# Nanobody substitutions against a bacterial acyltransferase

The target is a bacterial acyltransferase.

Target sequence: MVTDPYPPLSPSLPTWGNAVTRFVGRLILGLGGFRWVGPMPDLKKFVLIGAPHTSNWDFVYGMALLMALGVRVNWIGKHTIFRPPFGGFMRWLGGVPVDRSRTDGLVAQVCEAMEKADKMIIGLAPEGTRKPVDRWKSGFYRIAVGAGVPIMVGMIDFGRKELRVDSVFEPTGDAEADMAAIRARYKGVKGKHPRNFVD

Starting nanobody, numbered sequentially along the chain: DVQLQESGGGLVQAGGSLRLSCAASGSVDSFDMMGWWRQAPGKEREFVARINKGGDTYLADSVKGRFTISIDSAENTLALQMNRLKPEDTAVYYCFAVKKVSYWGQGTQVTVSS

The two are predicted to dock like this:
């Protein structure tokens, strides 16, 4: 059926959730007036970035999309919250433990986790904060380089009311140029308006 | 301001071997990881191998069993030993290192003739 606004994911993609979580995600997007402009890339492993991150509403609609699609996106947490008895629950939610006492650092630990998994998407905010910043943090880029995976450039466009895949980016061997090229793809993408004009 | 410089590229017959080196302006032991990507003509850059600070290595499936990655702390270099080379291994090989940011070398050409 080509009428499904949330078509099934490629078999390559990691999945998560159930009928309830998909329904909740689709309800939130419908109430917000957002449509999904896919598809998700046919890839087992990549770094997912989603911007702009100008408000909590970017996070709400981004998460609603992941729920609506039933795609598993992993997040990074301090290893201590993964101790029994809550460890299994935190991993079920997509948590990836990081041990700050290790000498090889955060990026190496995430890359190791991606290597061990059959399928894994690591979700990161390129800004590192919700504030406007002059430069992006390079964590997502360093993970992509170290793990040997591409970067999916995702967009939350309040002006067009779209959640879309802009591109799948491969590192080119110039970190500053690559970061600038990725950042440039977000020019003209609008964040949340102070109020809805159609209400 | 970390500089990486590759060396050891060249022309080799299929089945032959090459050893690539990557010299760093800082200590090779200070990075969280180092490794190699490669780019064949007309193609996107692809991952080849990584070595973590603790010595663990990870290689792309296409090169497993043929390539070995190592760090030589005494020479302050990263090495990639490439054995049983195939024409499809022909590419520019780029060294990378990761700490607070990612660093890339300028690349060294490897050409494998059939």
């Amino acid at each position: 059926m080509v009428t499904d606004p949330y078509p099934p994911l490629s078999p390559s993609l990691p999945t998560w959730g159930n009928a309830v979580t998909r329904f909740v995600g689709r309800l939130i997007l419908g109430l917000g007036g957002f449509r999904w402009v896919g598809p998700m890339p046919d890839l087992k492993k990549f770094v997912l970035i989603g911007a702009p991150h100008t408000s909590n509403w970017d996070f709400v609609y981004g998460m609603a999309l992941l729920m609506a699609l039933g795609v598993r996106v992993n997040w990074i947490g301090k290893h201590t919250i993964f101790r029994p008895p809550f460890g299994g629950f935190m991993r079920w939610l997509g948590g990836v433990p990081v041990d700050r006492s290790r000498t090889d650092g955060l990026v190496a630990q995430v890359c190791e986790a991606m290597e061990k998994a059959d399928k894994m998407i690591i979700g990161l905010a390129p800004e590192g904060t919700r504030k406007p910043v002059d430069r992006w943090k390079s964590g997502f880029y360093r993970i992509a380089v170290g793990a040997g995976v591409p970067i999916m450039v995702g967009m939350i466009d309040f002006g067009r009311k779209e959640l879309r895949v802009d591109s799948v980016f491969e590192p080119t061997g110039d970190a500053e140029a690559d970061m600038a090229a990725i950042r440039a793809r977000y020019k003209g993408v609008k964040g949340k308006h102070p109020r809805n004009f159609v209400d | 301001d970390v500089q990486l410089q590759e060396s050891g590229g060249g022309l080799v017959q299929a089945g032959g071997s090459l050893r690539l080196s990557c010299a760093a302006s800082g200590s090779v032991d200070s990075f969280d990881m180092m490794g190699w990507w490669r780019q064949a003509p007309g193609k996107e850059r692809e991952f080849v191998a990584r070595i973590n600070k603790g010595g663990d290595t990870y290689l792309a499936d296409s090169v497993k069993g043929r390539f070995t990655i190592s760090i030589d702390s005494a020479e302050n270099t990263l090495a990639l030993q490439m054995n049983r080379l195939k024409p499809e291994d022909t590419a520019v090989y780029y060294c990378f290192a990761v700490k607070k940011v990612s660093y890339w070398g300028q690349g060294t050409q490897v050409t494998v003739s059939s």

All structures and effects on binding are computed, and none has been tested by experiment.

## The CDR1 and CDR3 contacts

Round 1 applies D32L+K99Q+K100W+S102F to the starting nanobody, the initial parent. D32 in CDR1 packs against target D104. In CDR3, the backbone of K99 hydrogen-bonds to target R142, that of K100 to target S138 and R142, and S102 rests on target Y141. Predicted affinity is much lower. The variant has no reliable binding mode, so the loss cannot be traced to any one substitution.

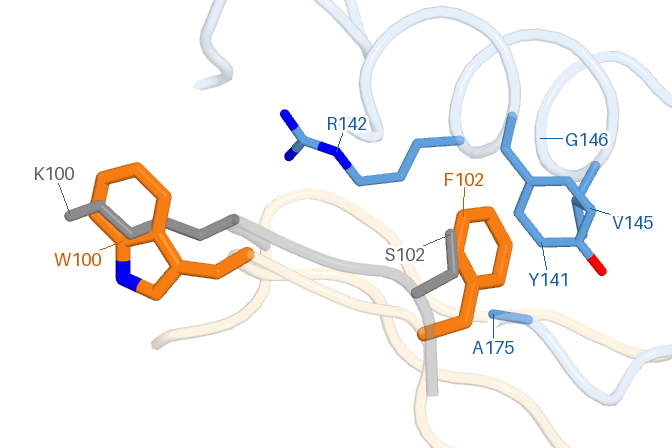
S102F and K100W near target Y141, R142 and V145, with old side chains in gray, new ones in orange and target residues in blue. Dashes in these pictures mark polar contacts in a single prediction; the text follows the consensus of the predictions, so the two can differ.

Round 2 tests M33H+K53S+K99D+V101K. M33 in CDR1 lies across target V107, A108, C111 and G146, and K53 in CDR2 meets target D104. K99 makes its backbone bond to target R142, while V101 only grazes target S138 and R142. The set is predicted to destabilize the complex strongly, and its placement is uncertain. A polar histidine may suit the nonpolar patch poorly, although the other changes could equally be responsible.

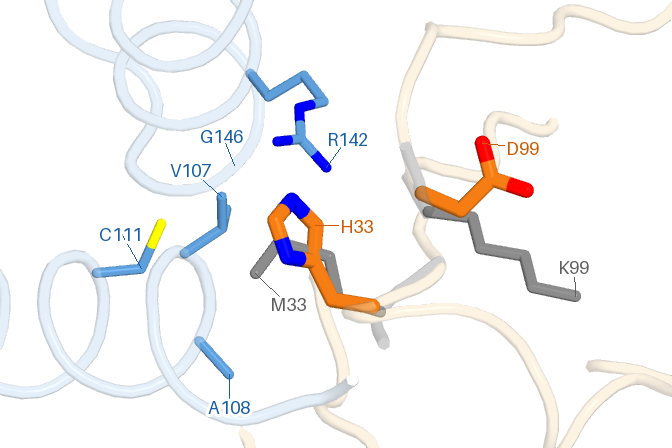
M33H and K99D with target V107, A108, C111, R142 and G146.

Round 3 makes D32N alone, at the contact with target D104. The predicted effect is strongly negative, with no dependable pose. Removing a negative charge beside another acid might be expected to help, and the contacts do not explain why it does not.

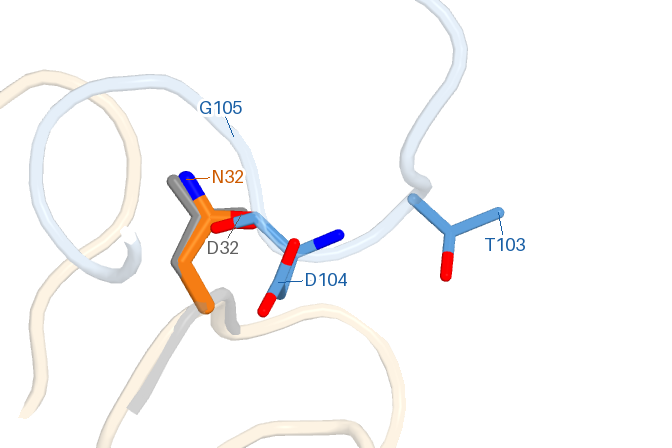
D32N near target T103, D104 and G105, with the variant superimposed on the parent's pose.

## CDR2 and the CDR3 surface

In round 4, Y58R replaces a CDR2 tyrosine that packs against target E115. Predicted affinity is lower. Arginine could in principle pair with the glutamate, but the model settles on no clear arrangement that would show such a pair.

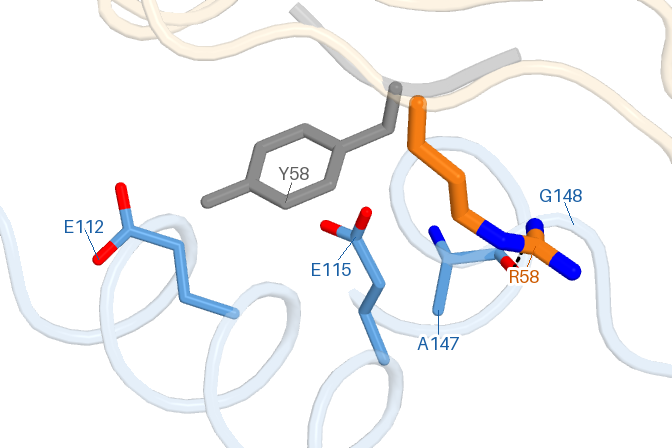
Y58R near target E112, E115, A147 and G148.

Round 5 combines D32N+R50Q+V101F+S102F. R50 in CDR2 packs on target G146 and hydrogen-bonds to its backbone. D32 contacts target D104, S102 contacts target Y141, and V101 skims target S138 and R142. The combination is predicted to destabilize the complex greatly and cannot be placed with confidence. D32N does similar damage by itself, so little can be inferred about the others.

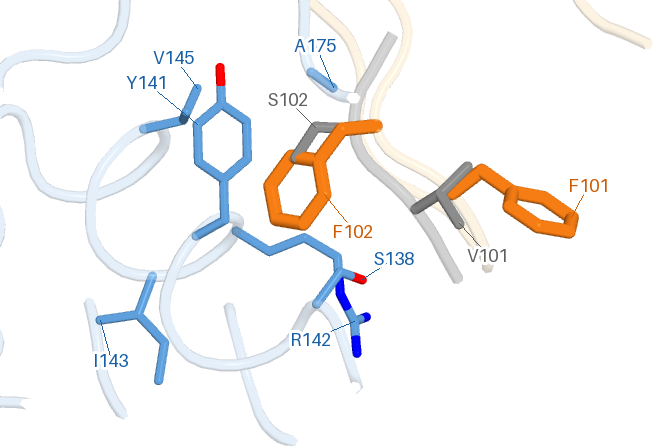
S102F and V101F near target S138, Y141 and R142, overlaid on the parent's pose.

Round 6 changes adjacent CDR3 residues with V101G+S102Q. The valine is marginal to target S138 and R142, and the serine lies against target Y141. Predicted affinity is far lower, and no trustworthy pose emerges. Glycine may loosen the loop, or glutamine may crowd the target tyrosine, but these possibilities cannot be separated.

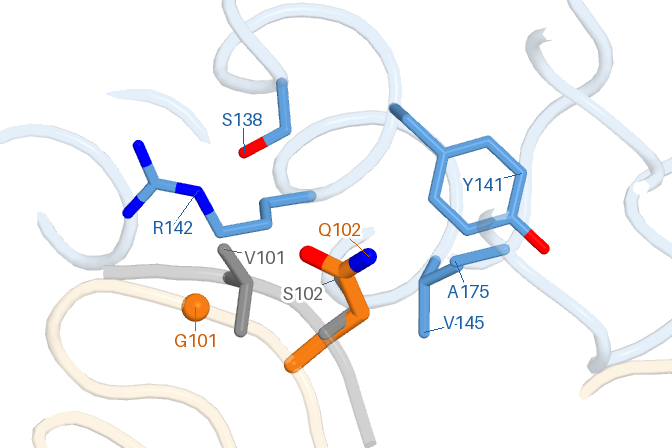
S102Q and V101G near target S138, Y141 and R142.

Round 7 introduces Y58V where the tyrosine meets target E115. The predicted effect is large and negative, and the binding mode is unresolved. A short, wholly nonpolar side chain may be a poor neighbor for the glutamate, though that would not account for the loss with arginine.

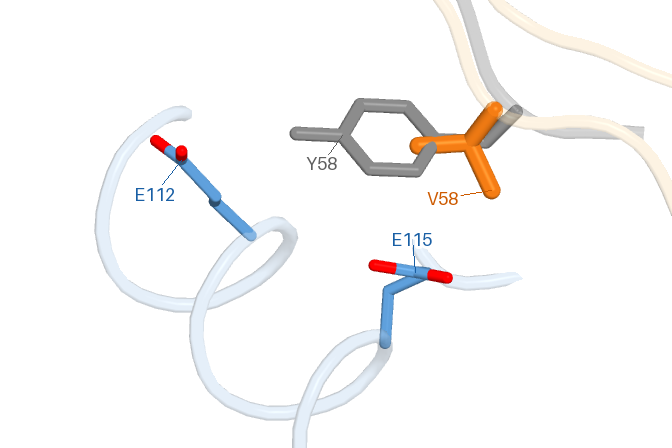
Y58V beside target E112 and E115.

Round 8 pairs Y58E+F96H. Y58 contacts target E115, and F96 in CDR3 covers target V145 and G146. Predicted affinity is again much lower, without a well-defined complex. Histidine would bring polar atoms into a hydrophobic contact, a plausible cost, but the change at 58 may also contribute.

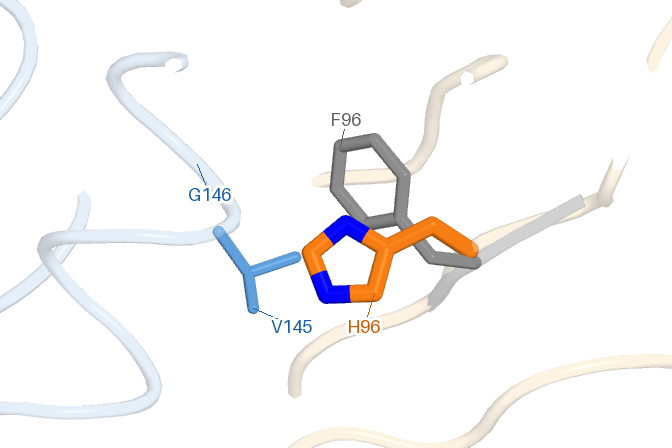
F96H against target V145 and G146, shown in the parent's pose.

Round 9 tests R50K+Y58F+V101F+S102R. R50 bonds to the backbone of target G146, Y58 packs on target E115, V101 brushes target S138 and R142, and S102 touches target Y141. These substitutions are predicted to destabilize the complex severely, leaving its geometry uncertain. Arginine at 102 could be repelled by target R142, but its effect is not isolated.

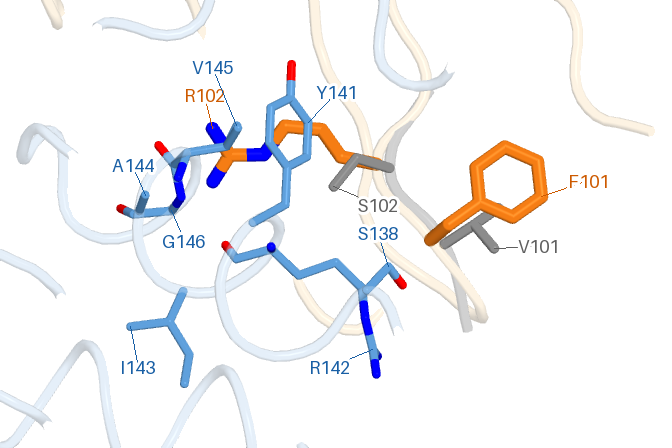
S102R and V101F near target S138, Y141 and R142, with the variant aligned to the parent's pose.

## Around target R142, V145 and E115

Round 10 makes V98I at a CDR3 residue that packs against target R142. Predicted affinity is higher, and the variant becomes the parent. I98 keeps that contact and also reaches target V145, while the backbone bond from binder K100 to target S138 is lost. The added carbon probably extends hydrophobic packing enough to outweigh the lost bond, and isoleucine retains the branched shape of valine.

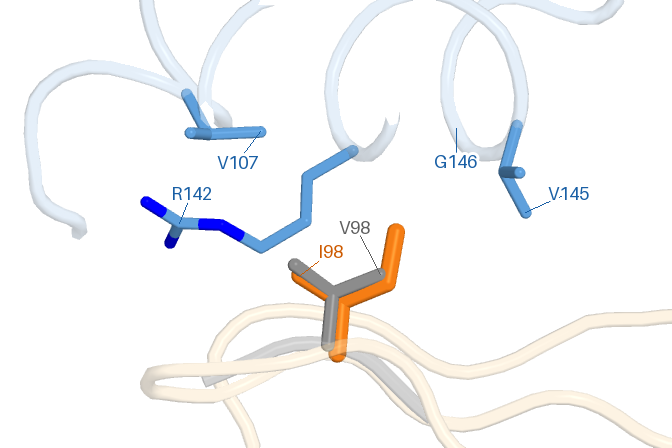
V98I with target V107, R142, V145 and G146.

In round 11, T57K alters a CDR2 residue in only glancing contact with target E115. Predicted affinity is essentially unchanged, and the parent is retained. K57 makes no persistent contact with the target, so its charge apparently finds no partner.

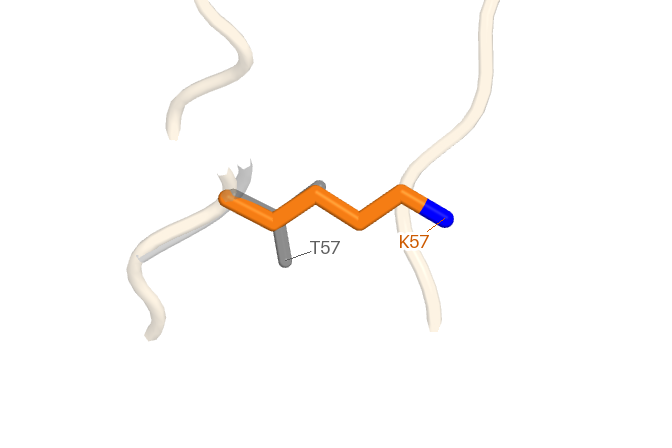
T57K, with no target residue close enough to be drawn.

## The patch at target V107, A108 and C111 and its surroundings

Round 12 applies M33S+I98V+K100N+V101G. M33 covers target V107, A108, C111 and G146, and I98 packs on target R142 and V145. K100 bonds through its backbone to target R142, which V101 scarcely reaches. The predicted effect is strongly negative, and no reliable pose is found. The set undoes the favorable change at 98 and shrinks the side chain at 33, so reduced hydrophobic coverage is a likely contributor.

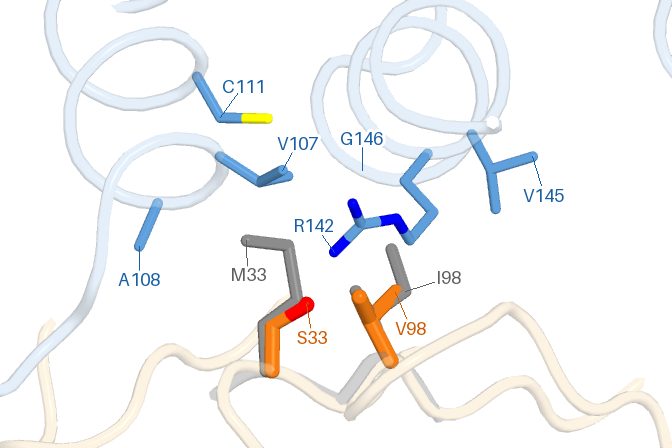
M33S and I98V near target V107, A108, C111, R142 and V145, superimposed on the parent's pose.

Round 13 tests M33Q+K100Q, changing the methionine on that same patch and the lysine whose backbone bonds to target R142. Predicted affinity is far lower, with an ill-defined binding mode. Glutamine is about as long as methionine, which suggests that polarity at 33 is costly, although K100Q cannot be ruled out.

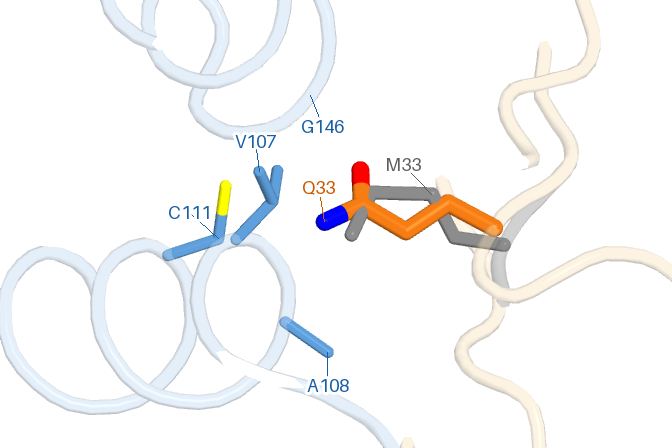
M33Q near target V107, A108, C111 and G146, overlaid on the parent's pose.

Round 14 introduces M33L+V101S. M33 spans target V107, A108, C111 and G146, whereas V101 lightly touches target R142. The pair is predicted to stabilize the complex and is carried forward. L33 packs only on target A108, S101 remains marginal to target R142, and binder R50 no longer packs on target G146. These contacts do not explain the gain. Leucine does keep position 33 hydrophobic, and serine may suit a peripheral site, but neither is tested alone.

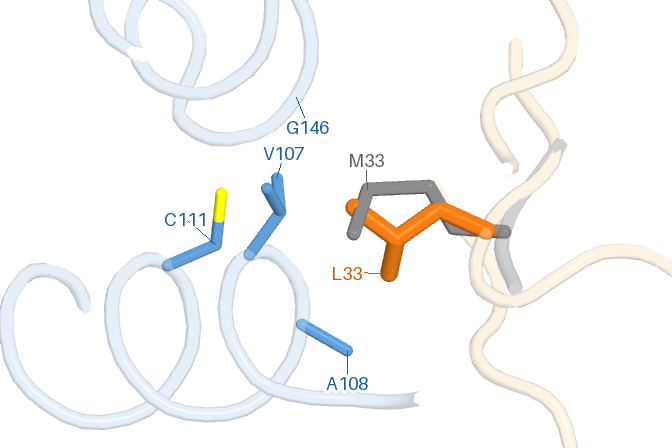
M33L with target V107, A108, C111 and G146.

Round 15 combines L33I+N52L+Y58D+K100S. L33 touches target A108, and N52 in CDR2 has no lasting target contact. Y58 packs on target E115, and the K100 backbone bonds to target R142. Predicted affinity is higher, making this variant the new parent.

I33 regains the full patch of target V107, A108, C111 and G146, and L52 adds packing on target A108 and E112. D58 still contacts target E115, but both it and binder D56 now place negative charge near that glutamate. S100 only brushes target S138 and R142. Binder R50 loses the contacts it makes in the outgoing parent, namely packing and a backbone hydrogen bond with target C111 and a salt bridge to target E115. Broader hydrophobic coverage plausibly outweighs these polar costs, although no individual substitution can be credited.

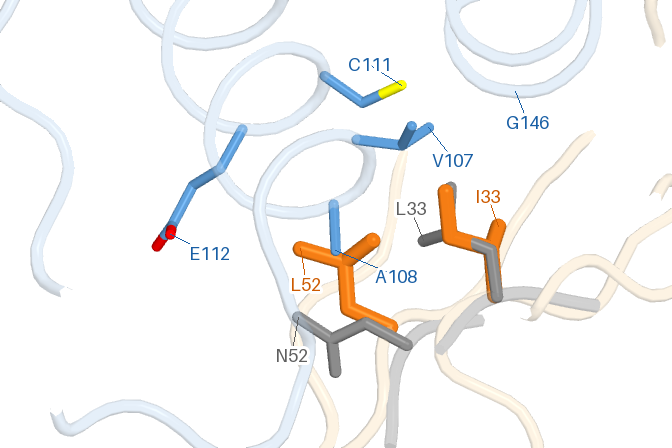
L33I and N52L against target V107, A108, C111, E112 and G146.

## The CDR2 turn and CDR3 packing

Round 16 makes G54S at a CDR2 position with no stable target contact. The predicted effect is about neutral, so the parent stays. S54 likewise remains clear of the target. Framework residue W104 gains a hydrogen bond to the backbone of target G173, without an evident benefit.

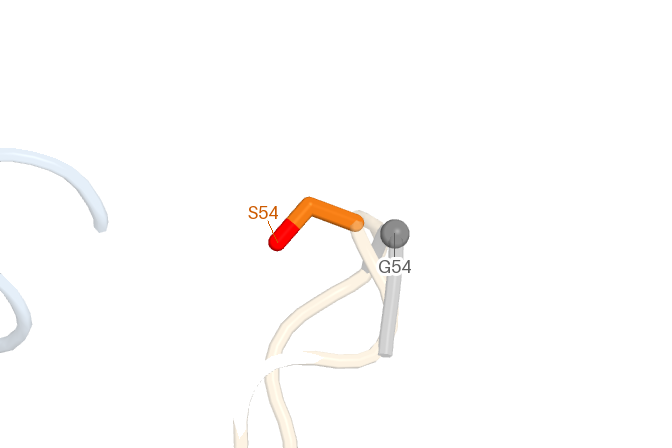
G54S, with no target residue near enough to be shown.

In round 17, I98G removes the side chain that packs against target R142 and V145. This is predicted to destabilize the complex greatly, and the variant has no convincing pose. Glycine probably leaves a gap and makes CDR3 more flexible. The order of preference at this position, isoleucine over valine over glycine, follows hydrophobic bulk.

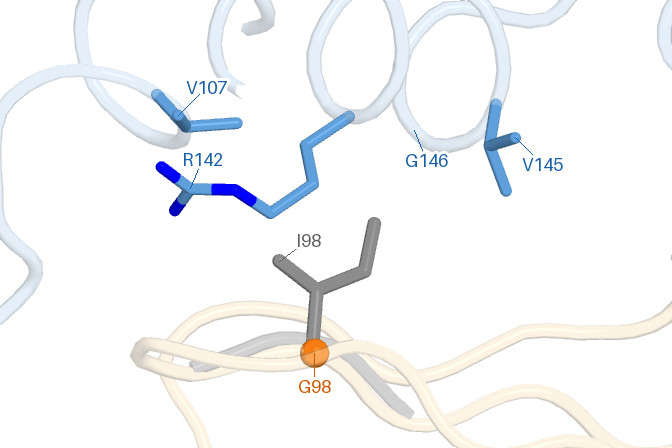
I98G near target V107, R142, V145 and G146, shown in the parent's pose.

## The interface as a whole

The best design comes from round 15 and carries M33I+N52L+Y58D+V98I+K100S+V101S relative to the start. Its predicted affinity is much higher than that of the starting nanobody, and its interface is modeled with moderate confidence.

Final sequence: DVQLQESGGGLVQAGGSLRLSCAASGSVDSFDIMGWWRQAPGKEREFVARILKGGDTDLADSVKGRFTISIDSAENTLALQMNRLKPEDTAVYYCFAIKSSSYWGQGTQVTVSS

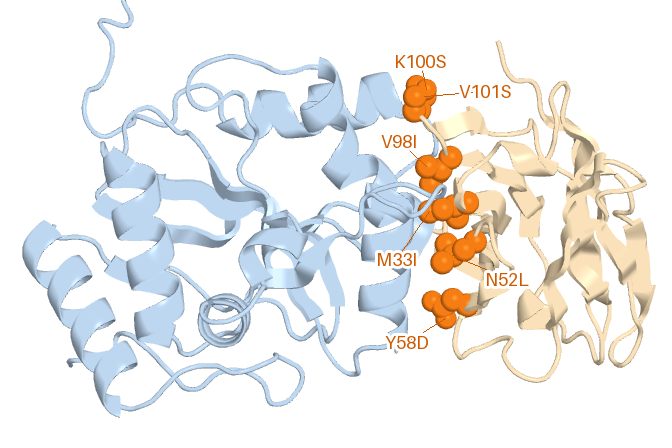
The whole final complex, with the target in pale blue, the nanobody in pale orange and side chains that differ from the start as orange spheres.

The predictions favor hydrophobic coverage of the helical surface around target V107, A108, C111, V145 and G146. The clearest preference is for isoleucine at binder position 98, against target R142 and V145. Position 33 appears to need a nonpolar side chain, and the best design uses isoleucine there with L52 nearby, though this evidence comes from combined substitutions.

Other binder residues support this core in the model. F96 covers target V145 and G146, and the K99 backbone bonds to target R142. In the framework, W37 and W104 pack on target V145, F47 lies on target A147 and G148, and E44 and R45 meet target E170 and T172. These framework residues are never varied, so their importance is inferred from the structure alone.

The predictions disfavor glycine at 98, asparagine in place of D32, and arginine or valine at 58. Polar residues at 33 and histidine at 96 also warrant caution, since they appear only in combinations with much lower predicted affinity. Charge matching is a poor guide near target E112 and E115, where the best design tolerates D56 and D58, and the substitutions at 54 and 57 bring no clear predicted gain. Overall, the models favor well-fitted aliphatic side chains on the nonpolar patch, with the surrounding aromatic contacts preserved.